# A nanobody on a DUF1080 domain, mutation by mutation

Our target is a DUF1080 domain-containing protein from a Bacteroidota bacterium; DUF stands for "domain of unknown function". The sequence we work with may be one domain of a larger protein.

Target sequence: MFSRKLKTLKYLYIAVAALLLACASEEQPVEITLFNGEDLSGWHLYNEEKTPSIWSVEDGLLTCDPSNDGAFGDLVTDLTYEGDYIFQCSWRVDSAGNSGIFFHVLETQSLAAPWMSGVEYQILDHSDTTNHNYGDPTRMSGALYGFQELPDSLIYHQGDWNRTEVHMKGGVITYFLNGVQTAQMDLNGEPWKAAVAASRFQEYDAFGKPRNGRIGLQAWKGRVQFKDITLRR

The site is built mostly from loops, with one helical stretch carrying Trp115 and Met116. It mixes three characters. There is a small nonpolar patch at Ala112 and Ala113, beside Gln109 and Ser110. There are aromatic surfaces at Phe72, Trp115, Tyr204 and Trp220. And there is charge: acidic Glu48 and Glu203, basic Arg139 and Arg200, with His132 nearby.

The binder is a nanobody, a single antibody domain that reaches its target mainly through three loops, CDR1, CDR2 and CDR3. Its residues are numbered straight along the chain, not by an antibody scheme.

Starting binder: DVQLVESGGGVVQPGGSLRLSCVASGYTGTFDEMGWYRQAPGKEREKVAHILIRGGAGYADSAKGRFTISRDESKNTVYLQMNSLRPEDTAAYYCRAMDFDGDLSYWGQGTLVTVSS

Predicted complex (target, then binder):
């Protein structure tokens, strides 16, 4: 008699635990690792078939070094991403380093580079006073490149790891650098469309339009490293 | 001070080929992008092709498979190889050069291309 009651309670406990786990798993955010820490799987050069390139993995770090042998180009995800997400990565620039992160990238032969379609999160070495972007608050690290002034409260880690977070929600893109909001723009809004029409990007019909697009990493100047690259839905 | 000079335009029969050249002078750096634009009579100027100093090239749909943009080792000269020319390619062709760091843009004087039967 006692043994049957104990077995019945045991099955009820197992069933309740299974139900709670199912409910908990349905409510958990989905996190996708975009960089595996070992190779370039999931990435390719923009508009190129796979070739040896200036991108490599060094000690678990996704590394762009323009002085390396191989094809020069921007690195883009193999998959495209649509709708709402949170992108995160850590990056570090060497002296005179210049890079960026692109969102809503259209890969097409009529556009030579990701920046002709995707909006840029700027990455820059702030110690390089010879760079033309230096001192322009719309073109330093964390900026929506060329469109919005950075806040006075900017936190930048010179010569060390910086943390980027980008929220895509309902066509509104929001940039963070080291936990501080650095830009926000409704990419479907009239203020954005007017800003693009007044910029050098006006000749690129695909520029700054939300889409099922790739995420890109810019090759420009100097050595840049990335790690902990994730997308959360 | 900065000048872009196009050359290589002319008259050619349909199916023919031309090679345009554009030489930049009076600029102490290198340009991040160089490109070719064209304007046919009564039409708006349109981009035909562009090439990045670091990266690839892009082509208008009307140019794909027939035209090839390239640049020399000095990176201040750009070429447009135009094959299988058609009467619709008749236009003034303009070179453009851009320095993104300085937000600077320069245009050439143009060279005429006529494709006539």
């Amino acid at each position: 008699m006692f043994s049957r009651k104990l077995k019945t309670l045991k099955y009820l406990y197992i069933a309740v635990a299974a139900l709670l786990l199912a409910c908990a798993s349905e409510e958990q955010p989905v996190e996708i690792t975009l960089f595996n820490g070992e190779d370039l799987s999931g990435w390719h050069l923009y508009n190129e078939e796979k070739t040896p390139s200036i991108w490599s993995v060094e000690d678990g770090l996704l590394t762009c070094d323009p002085s390396n042998d191989g094809a020069f180009g921007d690195l883009v995800t193999d998959l495209t991403y649509e709708g709402d997400y949170i992108f995160q990565c850590s990056w570090r620039v060497d002296s005179a380093g210049n890079s960026g992160i692109f969102f809503h990238v259209l890969e097409t032969q009529s556009l030579a580079a990701p920046w002709m379609s995707g909006v840029e999160y700027q990455i820059l070495d702030h110690s390089d006073t010879t760079n033309h972007n230096y001192g322009d608050p719309t073109r330093m690290s964390g900026a929506l490149y060329g469109f919005q002034e950075l806040p006075d409260s900017l936190i930048y880690h010179q010569g060390d790891w910086n943390r980027t977070e980008v929220h895509m929600k309902g066509g509104v893109i929001t940039y963070f650098l080291n936990g501080v909001q650095t830009a926000q723009m409704d990419l479907n809004g009239e203020p954005w469309k007017a800003a693009v029409a007044a910029s050098r990007f006006q000749e690129y019909d695909a520029f700054g339009k939300p889409r099922n697009g790739r995420i890109g990493l810019q090759a420009w100047k100097g050595r840049v490293q990335f790690k902990d690259i994730t997308l959360r839905r | 001070d900065v000048q872009l000079v196009e050359s290589g335009g002319g008259v050619v029969q349909p199916g023919g080929s031309l090679r345009l050249s554009c030489v930049a002078s009076g600029y102490t750096g290198t340009f991040d992008e160089m490109g070719w634009y064209r304007q046919a009579p009564g039409k708006e100027r349109e981009k035909v092709a562009h090439i990045l100093i670091r990266g690839g090239a892009g082509y208008a749909d009307s140019a794909k498979g027939r035209f090839t943009i390239s640049r020399d080792e000095s990176k201040n000269t750009v070429y447009l190889q135009m094959n299988s020319l058609r009467p619709e390619d008749t236009a003034a062709y303009y070179c453009r050069a851009m320095d993104f760091d300085g937000d600077l843009s320069y245009w050439g004087q143009g060279t005429l291309v006529t494709v006539s039967s």

In the starting model, CDR2 lies over the alanine patch, with His50 and Leu52 packing there and Arg54 reaching Phe72. In CDR3, Arg96 pairs with target Glu203, Phe100 meets Trp115, Arg200 and Trp220, and Asp101 and Asp103 face basic residues. Framework residues Tyr37 and Lys47 also bond to Glu203.

The structures and the binding effects are all computed, not measured, and any of them could be wrong. Each mutant is compared with the template, meaning the best design so far.

## Leu52Asp

We begin in CDR2. Leu52 of the binder packs on target Ala112 and Ala113, and the mutation swaps its nonpolar side chain for a short, negatively charged one.

The mutant comes out far behind in the prediction, so the template stands. The model no longer settles on a reliable placement for the binder. A likely reason is that a charged group gains nothing from two alanines and pays for losing water.

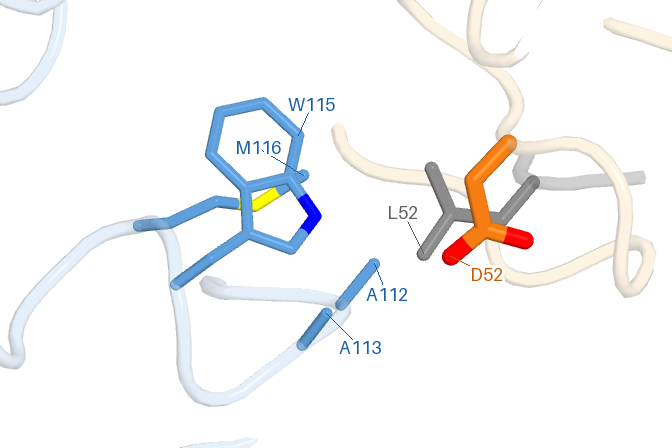
Close-up of Leu52Asp, with the old side chain in gray, the new one in orange and target residues Ala112, Ala113, Trp115 and Met116 in blue. Throughout, dashed lines are the polar contacts of just the one model drawn; some don't hold up in repeat predictions, and the text doesn't count them.

## Ala57Thr

Further along CDR2, Ala57 makes only slight contact with target Gln109 and Ala112. Threonine adds a little bulk and a hydroxyl group.

Predicted affinity is much lower, and the template is kept. Again there is no dependable pose, so we have no new contacts to read. Perhaps the added bulk is hard to fit so close to the target surface.

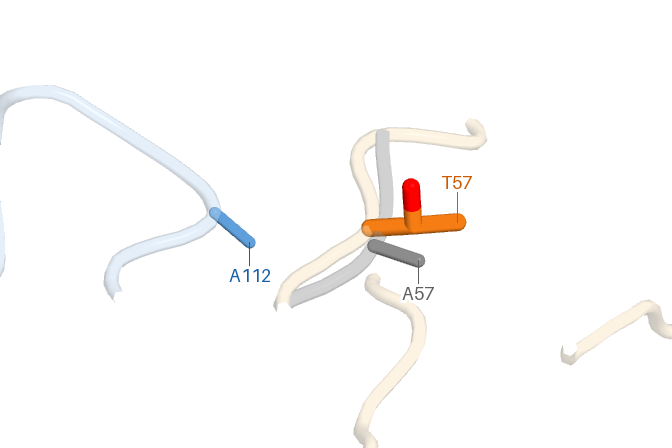
Close-up of Ala57Thr, with target residue Ala112 drawn.

## Asp103Pro

Now to CDR3, where Asp103 forms salt bridges with target Arg139 and Arg200. Proline removes the charge and puts a rigid ring into the chain.

This mutant falls far behind the template in the prediction and is not carried forward. The binder's position cannot be modelled with confidence. One plausible cause is the ring itself, which limits the shapes the loop can take.

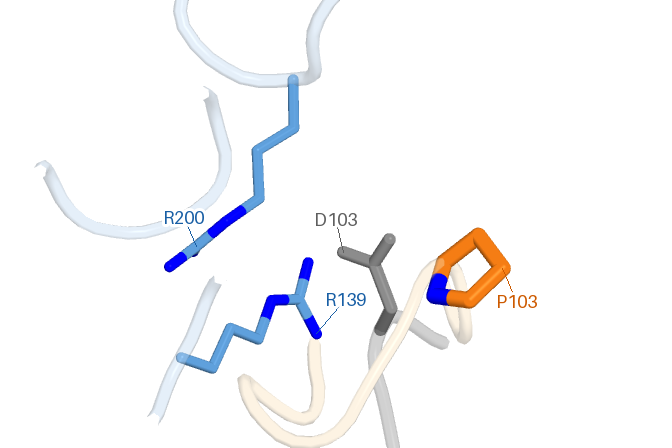
Close-up of Asp103Pro, with the variant laid onto the earlier design's pose and target residues Arg139 and Arg200 drawn.

## Arg96Lys

Arg96, also in CDR3, forms a salt bridge with target Glu203. Lysine keeps the positive charge on a slimmer, simpler side chain.

The mutant comes out ahead in the prediction and becomes the new template. Lys96 makes the same salt bridge to Glu203. The listed contacts therefore show that the pairing survives, but they don't explain the gain.

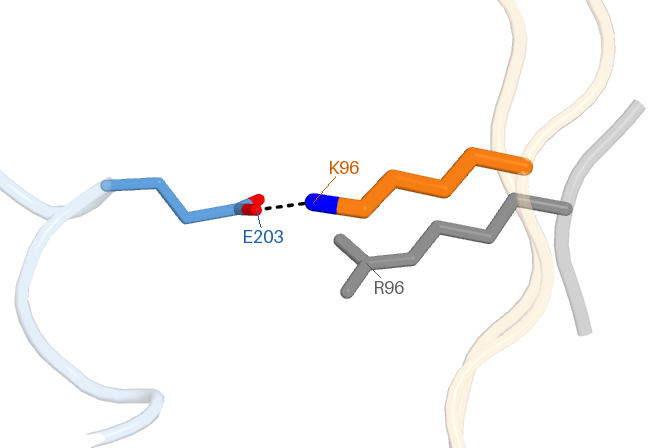
Close-up of Arg96Lys, with target residue Glu203 drawn.

## Gly58Ser

Back in CDR2, Gly58 sits lightly against target Gln109, Ser110 and Ala112. Serine is among the smallest changes available, adding just a short polar side chain.

Small as it is, the mutation leaves predicted affinity far lower, and the Lys96 template remains. No trustworthy pose emerges. The likely reading is that there is little spare room here for any side chain.

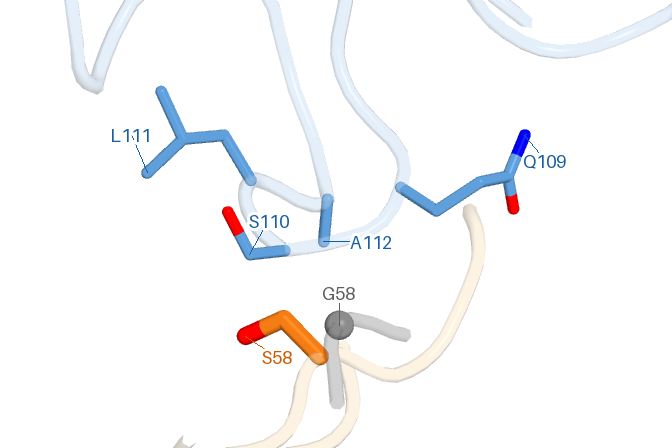
Close-up of Gly58Ser, with target residues Gln109, Ser110, Leu111 and Ala112 drawn.

## Asp103Gln

We return to Asp103 and its salt bridges with target Arg139 and Arg200. Glutamine is polar but uncharged, and it lacks proline's ring.

In the prediction this mutant runs level with the template, which is kept. Gln103 makes only light contact with Arg139, and both salt bridges are gone. Elsewhere, binder Asp101 gains a hydrogen bond to target His132, which may offset part of the loss.

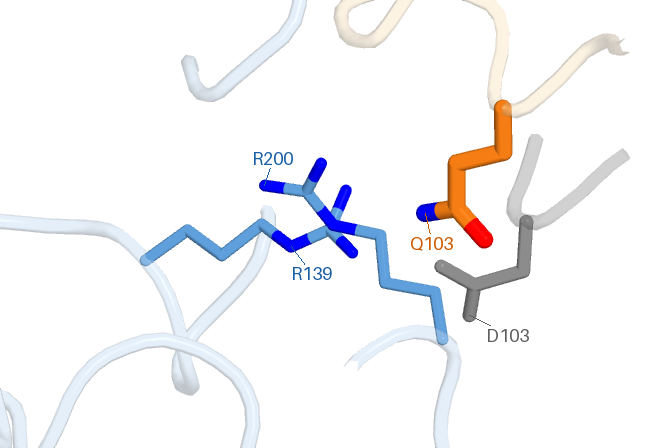
Close-up of Asp103Gln, with target residues Arg139 and Arg200 drawn.

## Tyr59Pro

Tyr59, at the end of CDR2, joins target Gln109 through a hydrogen bond between the two backbones. The mutation puts proline there.

The mutant comes out behind, though not by the widest of margins, and the template is unchanged. Pro59 keeps no steady contact with the target, and neighboring Lys64 in the framework stops packing on Gln109. Proline's backbone has no N–H group, so it is probably a poor partner for this kind of bond.

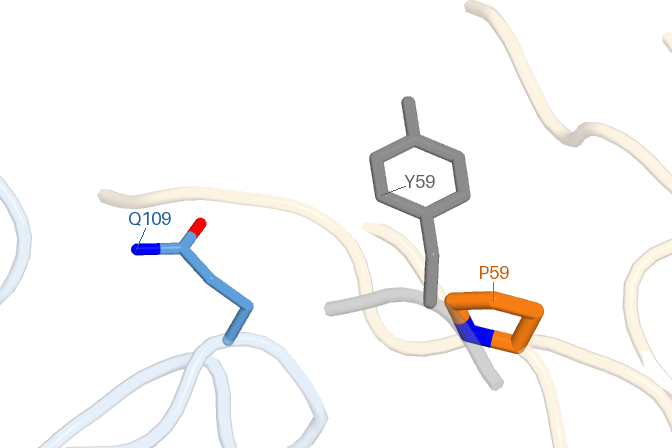
Close-up of Tyr59Pro, with target residue Gln109 drawn.

## Glu33Met

In CDR1, Glu33 hydrogen-bonds to target Tyr204, but its negative charge also sits close to the like charge of target Glu203. Methionine is nonpolar and flexible.

Predicted affinity is higher, and this mutant, carrying Met33 and Lys96, is the template from here on. Met33 packs on target Trp115, while Lys47 gains a hydrogen bond to the backbone of Glu203. The bond to Tyr204 is lost, but relief from the like charge probably helps.

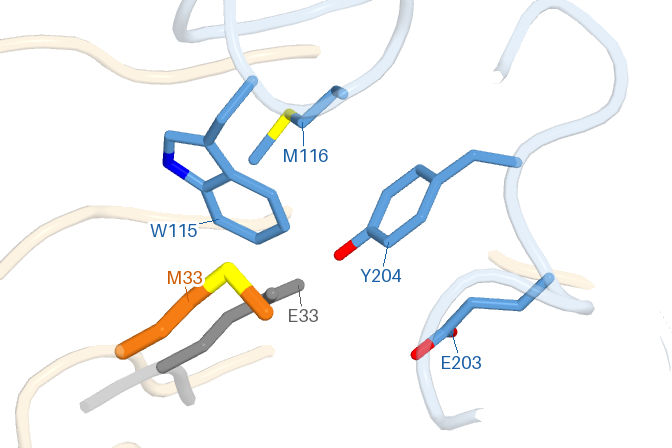
Close-up of Glu33Met, with target residues Trp115, Met116, Glu203 and Tyr204 drawn.

## Leu52Tyr

We revisit Leu52, which in the present template packs on target Ala112. Tyrosine offers a large aromatic ring with a hydroxyl group.

The prediction puts this mutant far behind, and the template holds. Its pose is too uncertain to interpret. Tyrosine is much bulkier than leucine, and the space over the alanine may not accommodate it.

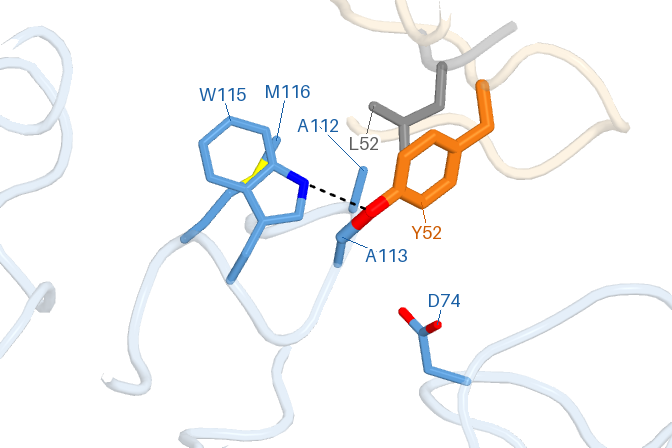
Close-up of Leu52Tyr, with target residues Asp74, Ala112, Ala113, Trp115 and Met116 drawn.

## Arg54Gly

Arg54 of CDR2 does two things in the template: it packs on target Phe72, and its side chain hydrogen-bonds to the backbone of Trp220. Glycine takes that side chain away altogether.

Predicted affinity drops a long way, and Arg54 stays. The model finds no convincing placement. With no side chain left, neither of arginine's contacts can be made, which probably accounts for much of the loss.

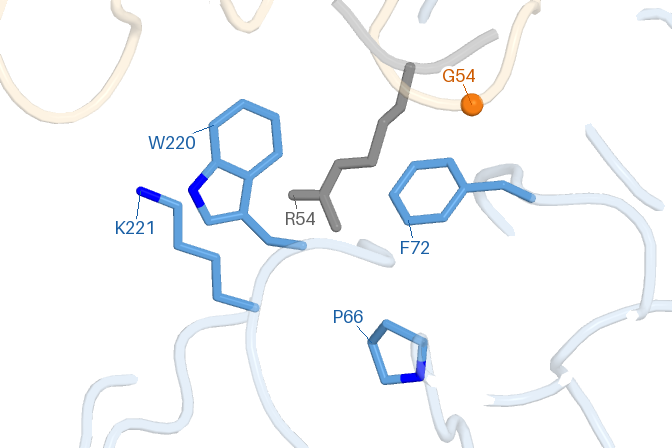
Close-up of Arg54Gly, with target residues Pro66, Phe72, Trp220 and Lys221 drawn.

## Gly56Tyr

Gly56, in the same loop, lightly touches target Ala112. Tyrosine would place a broad, rigid ring where there is now no side chain at all.

The mutant lands far behind the template, which goes forward as before. Where the binder would sit is left unclear. A stiff aromatic ring may simply be awkward to place at this point in the loop.

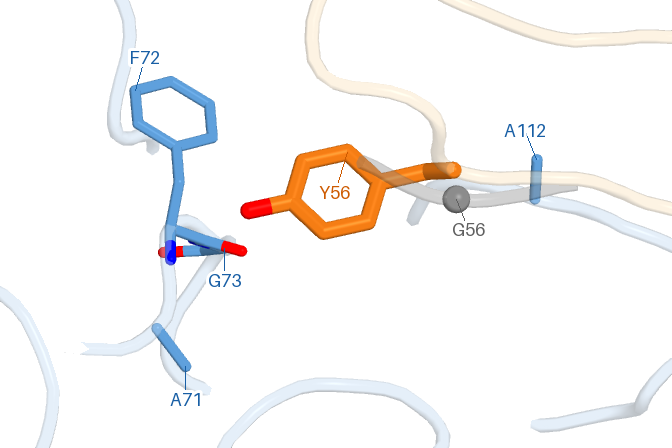
Close-up of Gly56Tyr, with the variant laid onto the earlier design's pose and target residues Ala71, Phe72, Gly73 and Ala112 drawn.

## Arg54Asn

Arg54 comes up again, with its packing on Phe72 and its bond to the Trp220 backbone. Asparagine keeps some polarity but is shorter and uncharged.

Again the mutant is far behind in the prediction, and the template keeps its arginine. No firm pose is available. Asparagine can form hydrogen bonds, but it is probably too short to replace arginine's reach.

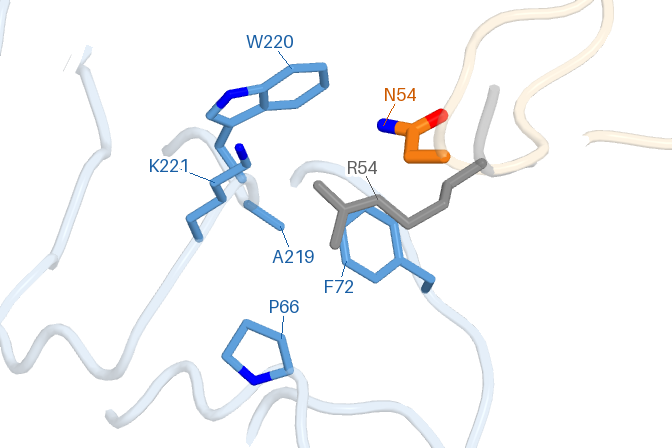
Close-up of Arg54Asn, with target residues Pro66, Phe72, Ala219, Trp220 and Lys221 drawn.

## Lys96Trp

Lys96, now part of the template, holds its salt bridge with target Glu203. Tryptophan exchanges the charge for a large aromatic side chain.

Predicted affinity is far lower, so Lys96 remains. The model can't place this mutant reliably. Tryptophan has no positive charge to offer Glu203, and that is the simplest explanation.

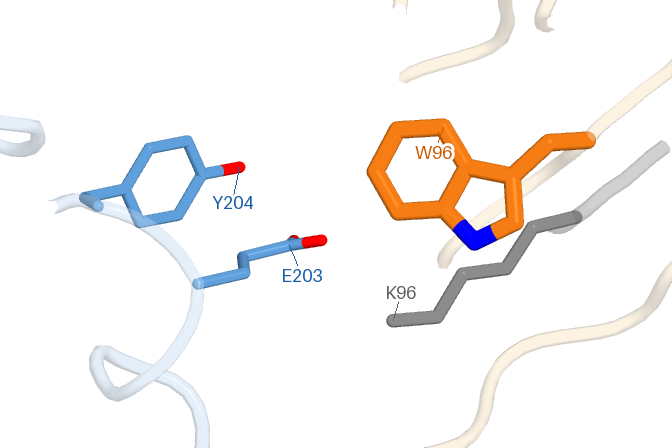
Close-up of Lys96Trp, with target residues Glu203 and Tyr204 drawn.

## Leu52Phe

Here is Leu52 once more, packed on target Ala112. Phenylalanine is nonpolar like leucine, but larger and aromatic.

This mutant also comes out far behind, and leucine is retained. Phe52 does still pack on Ala112, and His50 now packs there too. But Lys47 loses its bond to the Glu203 backbone, and Tyr59 loses its backbone pairing with Gln109. The bulkier ring may push the loop out of its preferred position.

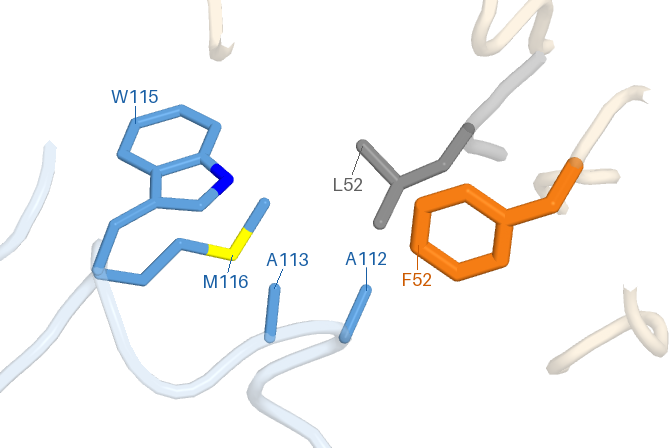
Close-up of Leu52Phe, with target residues Ala112, Ala113, Trp115 and Met116 drawn.

## Gly56Lys

At Gly56, with its slight contact to target Ala112, the mutation now brings in lysine: long, flexible and positively charged.

The mutant comes out ahead in the prediction and takes over as the template, adding Lys56 to Met33 and Lys96. Lys56 forms a salt bridge with target Glu48. Attraction between opposite charges is the likely source of the gain.

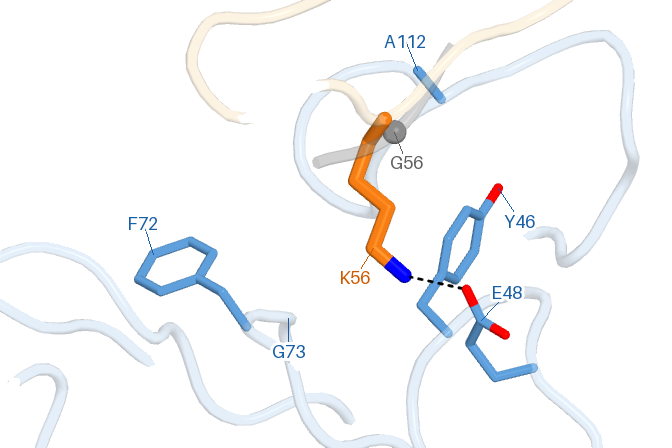
Close-up of Gly56Lys, with target residues Tyr46, Glu48, Phe72, Gly73 and Ala112 drawn.

## Gly58Tyr

Gly58 still rests lightly against target Gln109, Ser110 and Ala112. Tyrosine is a far larger addition than the serine tried earlier.

Predicted affinity falls steeply, and the template keeps its glycine. There is no reliable pose to describe. Crowding is again the natural suspect.

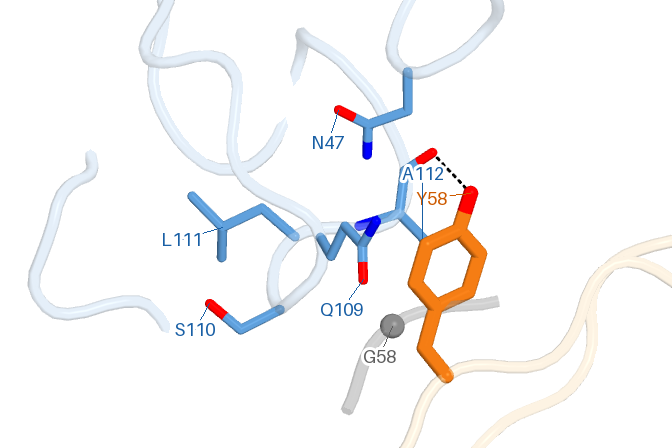
Close-up of Gly58Tyr, with target residues Asn47, Gln109, Ser110, Leu111 and Ala112 drawn.

## Gly58Leu

The same glycine, with the same light contacts, is replaced by leucine, whose nonpolar side chain might seem suited to the alanine patch.

The mutant is far behind in the prediction, and the template stays as it is. Leu58 does pack on target Ala112 and Met116. Lys47, Asp99 and Phe100 also pick up bonds, to Glu203, His132 and Tyr145. Yet His50 loses its bond to the Ala112 backbone and its packing on Met116, and Tyr59 loses its pairing with Gln109. Leucine probably takes up space that the original CDR2 arrangement needs.

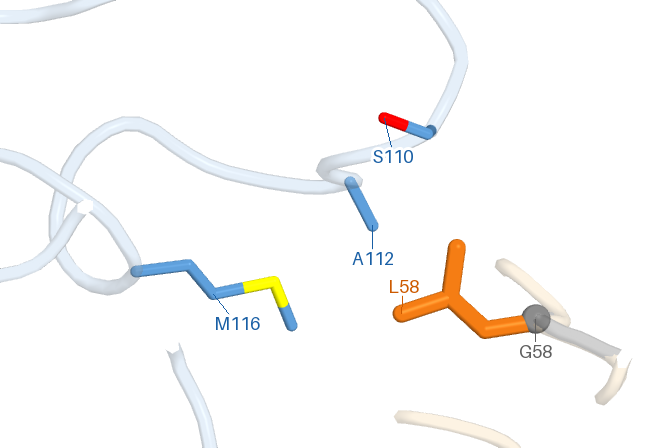
Close-up of Gly58Leu, with the old binder laid onto the new pose and target residues Ser110, Ala112 and Met116 drawn.

## The best design

The best design overall is the last template, carrying Glu33Met, Gly56Lys and Arg96Lys. It comes out far ahead of the starting binder in the prediction, though its modelled interface earns only moderate confidence.

Final binder: DVQLVESGGGVVQPGGSLRLSCVASGYTGTFDMMGWYRQAPGKEREKVAHILIRGKAGYADSAKGRFTISRDESKNTVYLQMNSLRPEDTAAYYCKAMDFDGDLSYWGQGTLVTVSS

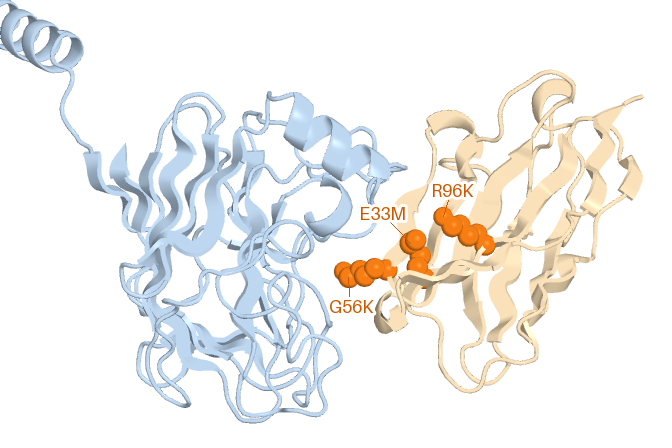
The whole final complex, with the target in pale blue, the binder in pale orange and the side chains that differ from the start as orange spheres.

## What this target wants from a binder

The predictions favor a compact CDR2 over the alanine patch. Position 52 does best with leucine: aspartate, tyrosine and phenylalanine all fall far behind. Position 58 wants glycine, since serine, tyrosine and leucine all fail badly, even when leucine finds new packing. Alanine at 57 also looks preferable to threonine, on the strength of one trial.

Around that core, longer side chains have work to do. Arginine at 54 is favored over glycine and asparagine, probably for its reach toward Phe72. Position 56 accepts lysine, which can pair with Glu48, but not tyrosine. Tyr59 is worth keeping for its backbone pairing with Gln109, and proline should be avoided there.

Near Glu203, the predictions favor positive charge at position 96, with lysine ahead of arginine and tryptophan far behind. At 33, methionine beats glutamate, which fits a preference for nonpolar contact with Trp115 and no extra negative charge beside Glu203.

Position 103 is more forgiving. Glutamine matches aspartate despite losing the salt bridges, so charge seems dispensable there, while proline does not suit it. The general lesson is to match the charges at the rim, keep CDR2 slim where it meets the alanines, and judge a new contact by what its neighbors lose.